Q: The target is an acetyltransferase of the GNAT family from Alphaproteobacteria, possibly just one domain of it: MVGTLQITFLAGLSRKGAWRGQIEAVRVAGHRRSGGIGRQMMEWAIAQCRARGCSLVQLTTDRSRADAHRFYESLGFIGSHLGYKKSL

The starting design is an 89-residue minibinder: MSYEEEKKEFSRRLSVFIRVSPAYLVAFEPVSESEISRQKQRAKDRMIENIREAVEEWGLSEEDFEEYKKEFLKNYEKYFKFPPVYLEN

In silico complex, binder last:
Amino acid sequence: MVGTLQITFLAGLSRKGAWRGQIEAVRVAGHRRSGGIGRQMMEWAIAQCRARGCSLVQLTTDRSRADAHRFYESLGFIGSHLGYKKSL
Amino acid sequence: MSYEEEKKEFSRRLSVFIRVSPAYLVAFEPVSESEISRQKQRAKDRMIENIREAVEEWGLSEEDFEEYKKEFLKNYEKYFKFPPVYLEN
């Protein structure tokens, strides 16, 4: 497996009725050898969100992954919120 | 808008949400059926959380959320697909 992601296009349940894209489970295996696979997947997903009229696209990532943070920021994402998880 | 009018409008939007919120697994190579199934379940769970978030935004009750969740679960299988999309590199 070289790379995968999950994208959901959420119809507007918010009061404004705005559509959102939700990206999850971004994985890239052997990324050094394949170069740019993650960017290609993300750019495709962002373009689809734009084409469907989404007002934003969002994702979450692990705080400990500084390389992932730099990558998403290079695509224009802003780390404006914190996500918390509790293992059970 | 009254509380009851808001509930009716939310229900109308929920019907649309169930029918037209597609999800995809994007990949460069074939993905196993078991991985597709796992990711489909994750997408379903995320849709439920989006319903919860919207219920909270509208100021509707937890009881309302449970009713809307039941409606989603009853109907989503008819419309919810999760096809893989294969990109070329």

Where do they meet?

A: The binder's first strand pairs with the target's strand from Leu5 to Phe9. Its first two helices flank the target's loop around Leu13 and Arg15, while its Phe28 and Leu87 rest against the target helix bearing Met41 and Trp44. All structures and outcomes here are computed, and none is measured.

Q: Call the best design so far the template. What happens when its Phe10 goes to Trp, Arg13 to Thr and Glu35 to Arg?

A: The variant scores far below the template, with no reliable pose. Arg13, in the first helix, had hydrogen bonded to the backbone of the target's Ser14 and Arg15, and Thr is probably too short for that. Arg35 also replaces a salt bridge to the target's Arg27 with a like charge, and Trp10 adds bulk near the target's Leu13. Any could be responsible.

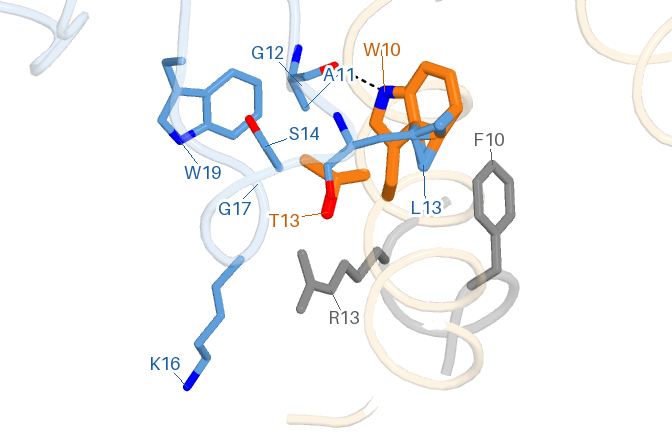
Arg13 to Thr and Phe10 to Trp near the target's Leu13 and Ser14, with old side chains gray, new ones orange and target residues blue. The close-ups each come from a single predicted structure, whose polar contacts are dashed; the discussion ignores those that don't recur across predictions.

Q: What about Pro22 to Thr and Ala23 to Ser, in the first strand?

A: This pair scores above the template and is carried forward. Thr22 keeps proline's backbone pairing and packing with the target's Phe9. Ala23 only leaned on the target's Thr8, whereas Ser23 also hydrogen bonds to it and to the target's Ile7 backbone. Those bonds may explain the gain, though Thr also suits a strand better than Pro.

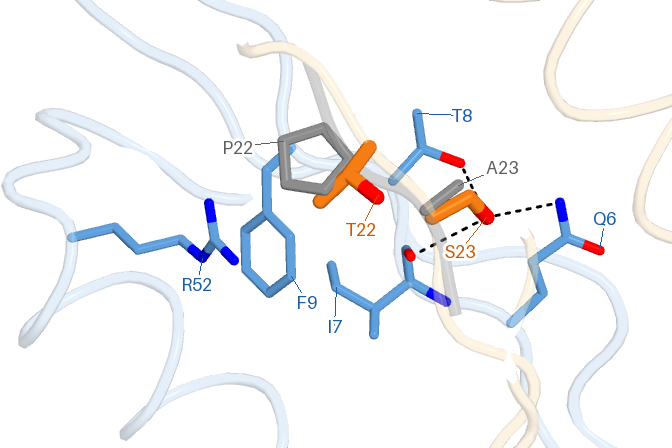
Pro22 to Thr and Ala23 to Ser beside the target's Ile7, Thr8 and Phe9.

Q: And Arg13 to Gln with Glu57 to Asp?

A: Together they score far below the template. Arg13 and the second helix's Glu57 both hydrogen bonded to the backbone of the target's loop, at or beside Arg15. Their shorter replacements only graze it, suggesting that reach matters, since even Asp's matching charge does not preserve the contact.

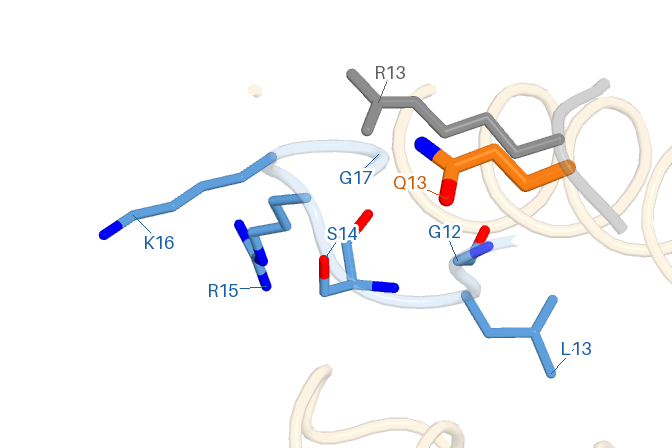
Arg13 to Gln beside the target's Leu13, Ser14 and Arg15.

Q: How does Ser21 to Ile fare with Glu57 to His?

A: It scores far below the template. Ser21, just before the first strand, hydrogen bonded to the target's Ala11 backbone. Ile packs on the target's Thr8 and Leu10 but has no hydroxyl to offer. His57 meanwhile loses steady contact with the target, so two polar anchors disappear together.

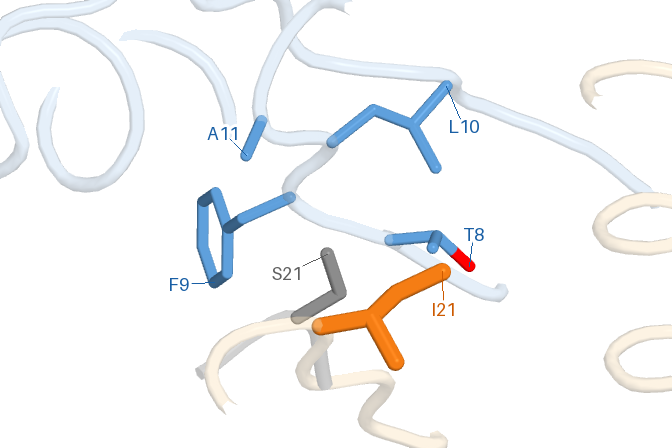
Ser21 to Ile near the target's Thr8, Leu10 and Ala11.

Q: Suppose Phe10 goes to Lys, Ser21 to Val and Tyr24 to Leu?

A: The result scores far below the template and has no dependable pose. Val lacks the hydroxyl of Ser21, and Lys brings charge near the target's hydrophobic Leu13. Leu24 gives up a ring that lay on the target's Ile7 and Phe9 and hydrogen bonded to its Arg52. Their effects cannot be separated.

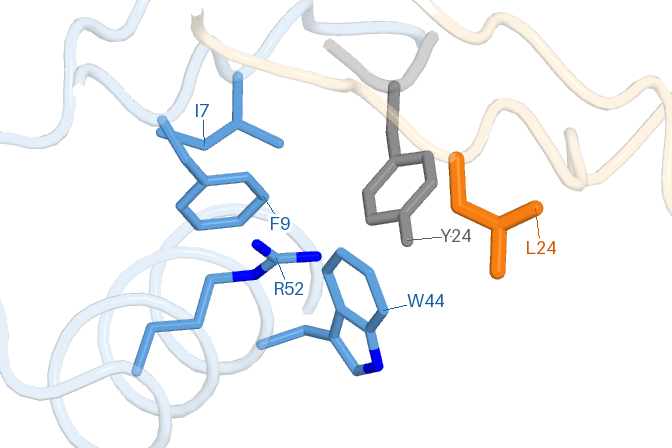
Tyr24 to Leu, overlaid on the template's pose, near the target's Ile7, Phe9 and Arg52.

Q: What comes of Ala27 to Leu and Arg42 to His?

A: They score far below the template. Leu27, in the first strand, packs on the target's Thr4, which Ala hardly reached. In the second helix, Arg42 lay against the target's Gln6 and Ala25, and His makes only glancing contact. That lost packing may outweigh any relief from removing a positive charge near the target's Arg27.

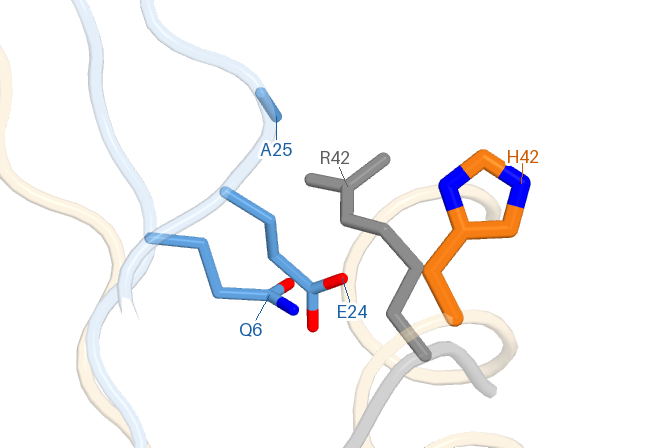
Arg42 to His near the target's Gln6, Glu24 and Ala25.

Q: Take Arg13 to Lys and Leu14 to Phe, both in the first helix.

A: That combination scores below the template. Phe14 packs more fully on the target's Leu13, but Lys13 loses the backbone bonds to the target's Ser14 and Arg15. Positive charge alone seems insufficient, perhaps because arginine's broad tip can donate to several carbonyls at once.

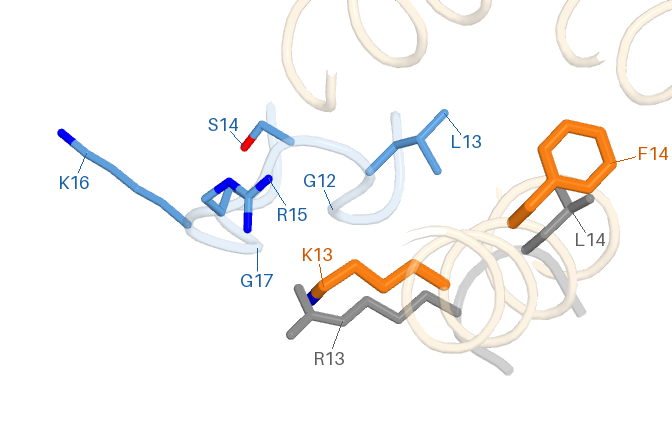
Arg13 to Lys and Leu14 to Phe beside the target's Leu13, Ser14 and Arg15.

Q: Where do Ser21 to Thr and Glu71 to Ile land?

A: They score above the template, and both stay. Thr21 keeps the hydrogen bond to the target's Ala11 backbone and adds packing on its Leu10, combining what Ser and Ile each offered. Nearby, the binder's Thr22 gains a bond to the target's Arg52. Position 71, in the third helix, has no steady target contact either way, so Thr21 is the likelier cause, though not isolated.

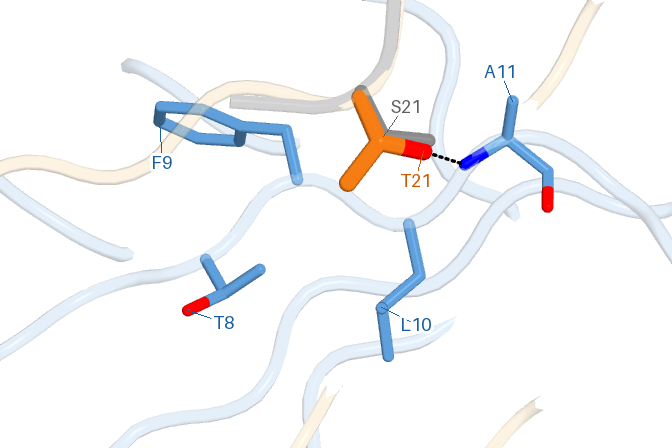
Ser21 to Thr beside the target's Leu10 and Ala11.

Q: How about Asn50 to Thr, Leu60 to Phe and Phe80 to Pro?

A: Scoring above the template, this trio takes its place. Thr50, in the second helix, packs on the target's Leu10 as Asn did, and loop positions 60 and 80 make no lasting target contact before or after. The target's Gln6 gains hydrogen bonds with the binder's Ser23 and Gln39 while losing its Phe82. The mutated residues' own contacts do not explain the improvement.

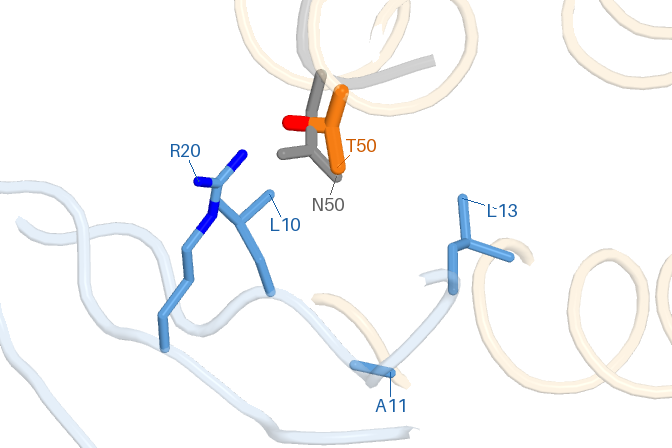
Asn50 to Thr near the target's Leu10, Leu13 and Arg20.

Q: What follows from Arg42 to Glu, Glu53 to Tyr and Glu88 to Leu?

A: The design scores far below the template, and its placement is uncertain. Arg42 had hydrogen bonded to the target's Gln6 and packed on its Glu24, which Glu42 would probably repel. Tyr53 cannot keep the second helix's salt bridge to the target's Arg20. Glu88 bonded to the target's Gln40 through its backbone, so that side chain may matter less.

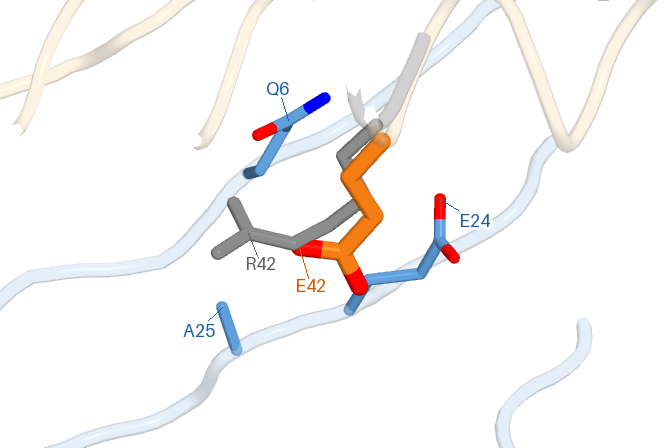
Arg42 to Glu, overlaid on the template's pose, near the target's Gln6, Glu24 and Ala25.

Q: And Val20 to Glu with Val55 to Ala?

A: This scores about level with the template, which is retained. At the end of the first helix, Glu20 rests on the target's Trp19 as Val did, presumably using its methylene groups. Position 55, in the second helix, stays out of the interface.

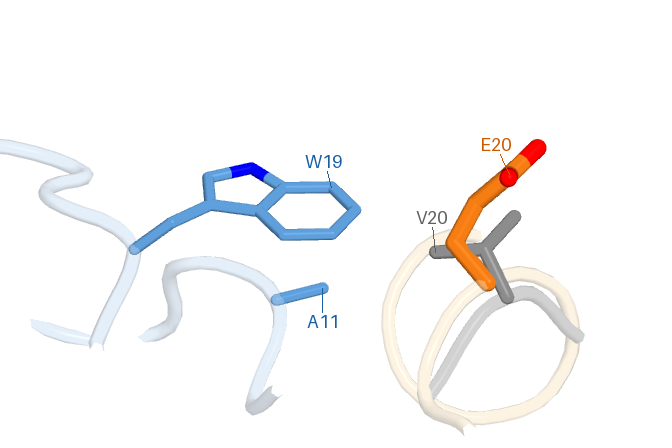
Val20 to Glu beside the target's Ala11 and Trp19.

Q: What if Val20 to Glu comes with Trp58 to Phe?

A: It scores on a par with the template and is not adopted. Glu20 again lies on the target's Trp19. Phe58, ending the second helix, keeps the packing on the target's Ser14 and Arg15 but loses the hydrogen bonds to its Leu13 and Arg15. The aromatic packing may be what counts here.

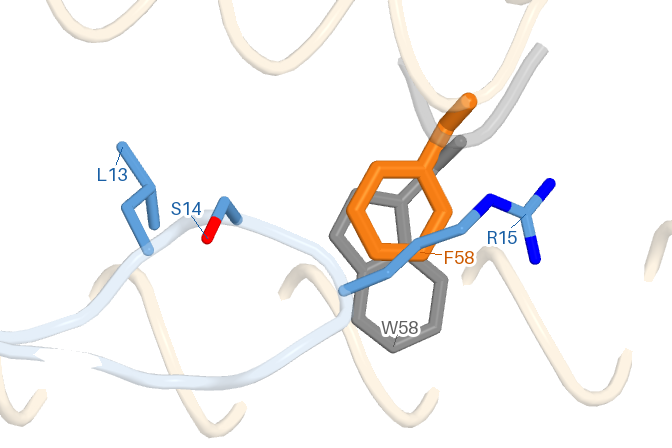
Trp58 to Phe beside the target's Leu13, Ser14 and Arg15.

Q: How do Leu25 to Phe, Glu57 to Val and Asn89 to Asp do?

A: They score far below the template, without a trustworthy pose. Val57 cannot reproduce glutamate's bond to the target's Arg15 backbone, a loss seen with Asp and His too. But Phe25 also enlarges a strand residue that only brushed the target, and Asp89 adds charge where the binder's tail touched the target's Ile37.

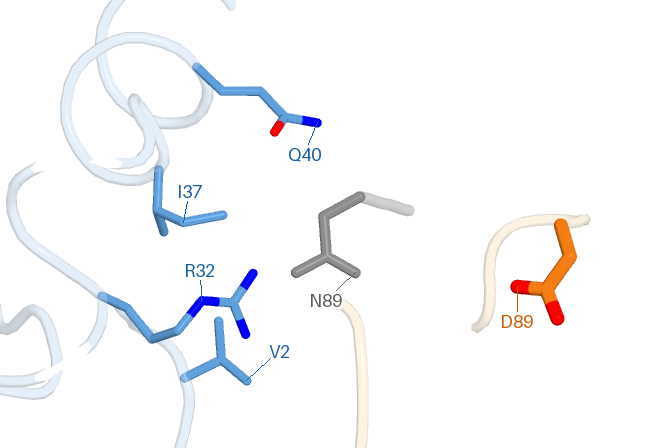
Asn89 to Asp, overlaid on the template's pose, near the target's Arg32, Ile37 and Gln40.

Q: What about Ala27 to Val with Arg46 to His?

A: The pair scores far below the template. Arg46, in the second helix, formed a salt bridge with the target's Glu24 and packed on its Leu10 and Gln22. The shorter, mostly neutral His keeps only Gln22. Val27 gains contact with the target's Thr4, but the neighbouring Phe28 slips off the target's Ile37 and Gln40. Either mutation could be costly.

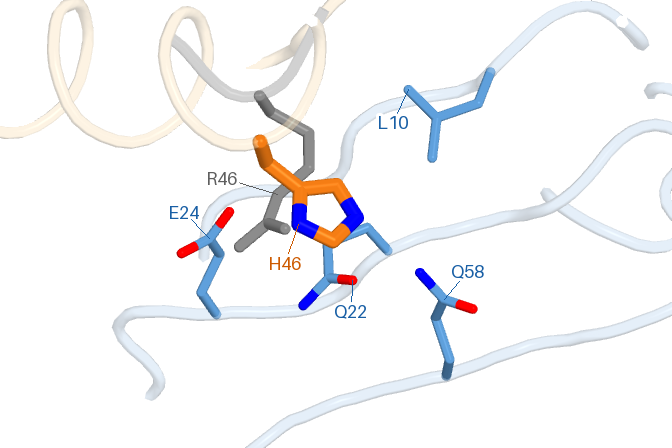
Arg46 to His near the target's Leu10, Gln22 and Glu24.

Q: And Phe10 to Tyr, Ala27 to Val and Thr50 to Asp?

A: This variant scores far below the template, with no clear pose. Phe10 and Thr50 packed on the target's Leu13 and Leu10 respectively, so a hydroxyl and a charge now arrive at hydrophobic spots, plausibly a poor fit. Val27 adds bulk near the target's Thr4, and none is tested alone.

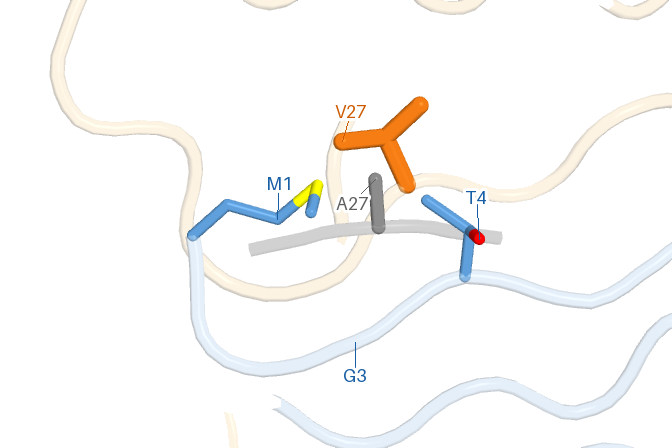
Ala27 to Val near the target's Met1, Gly3 and Thr4.

Q: What happens with Tyr24 to Met and Arg42 to His?

A: The two score below the template. Met24 preserves the backbone pairing with the target's Ile7 and the packing on its Phe9. His42 merely skims the target's Gln6, which also loses its bonds to the binder's Ser23 and Gln39. That points toward His42 as the likelier cause.

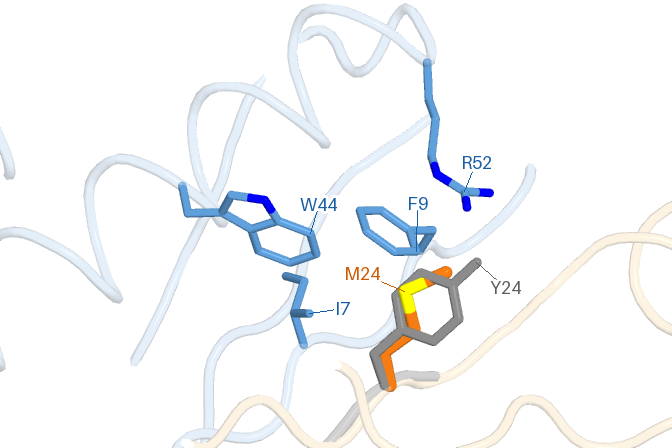
Tyr24 to Met near the target's Ile7, Phe9 and Trp44.

Q: Which design is best overall?

A: The one combining Ser21 to Thr, Pro22 to Thr, Ala23 to Ser, Asn50 to Thr, Leu60 to Phe, Glu71 to Ile and Phe80 to Pro. It scores far above the start, with a confidently predicted interface: MSYEEEKKEFSRRLSVFIRVTTSYLVAFEPVSESEISRQKQRAKDRMIETIREAVEEWGFSEEDFEEYKKIFLKNYEKYPKFPPVYLEN

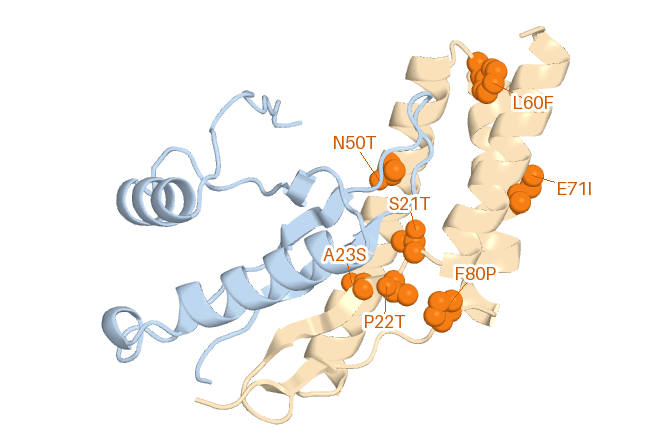
The final complex, with the target pale blue, the binder pale orange and side chains that differ from the start as orange spheres.

Q: So what does this target want from a binder?

A: The predictions favor a paired strand with small hydroxyl side chains at binder positions 21 to 23, bonding to the target's Ala11, Arg52, Gln6 and Thr8. They favor long, charged residues on the helices: Arg13 and Glu57 for the backbone around the target's Arg15, Arg42 and Arg46 by its Gln6 and Glu24, and Glu53 opposite its Arg20.

Hydrophobic packing completes the modelled interface, with the binder's Phe10 and Phe17 on the target's Leu13, Tyr24 on its Phe9, and Val26, Phe28, Val85 and Leu87 around its Met41 and Trp44. Binder position 20 appears to tolerate Glu, and 58 Phe.

The predictions argue against shortening the long charged residues, removing the hydroxyl at binder position 21, enlarging Ala27 or placing charge against the target's leucines. Since every round combines mutations, these preferences remain inferences.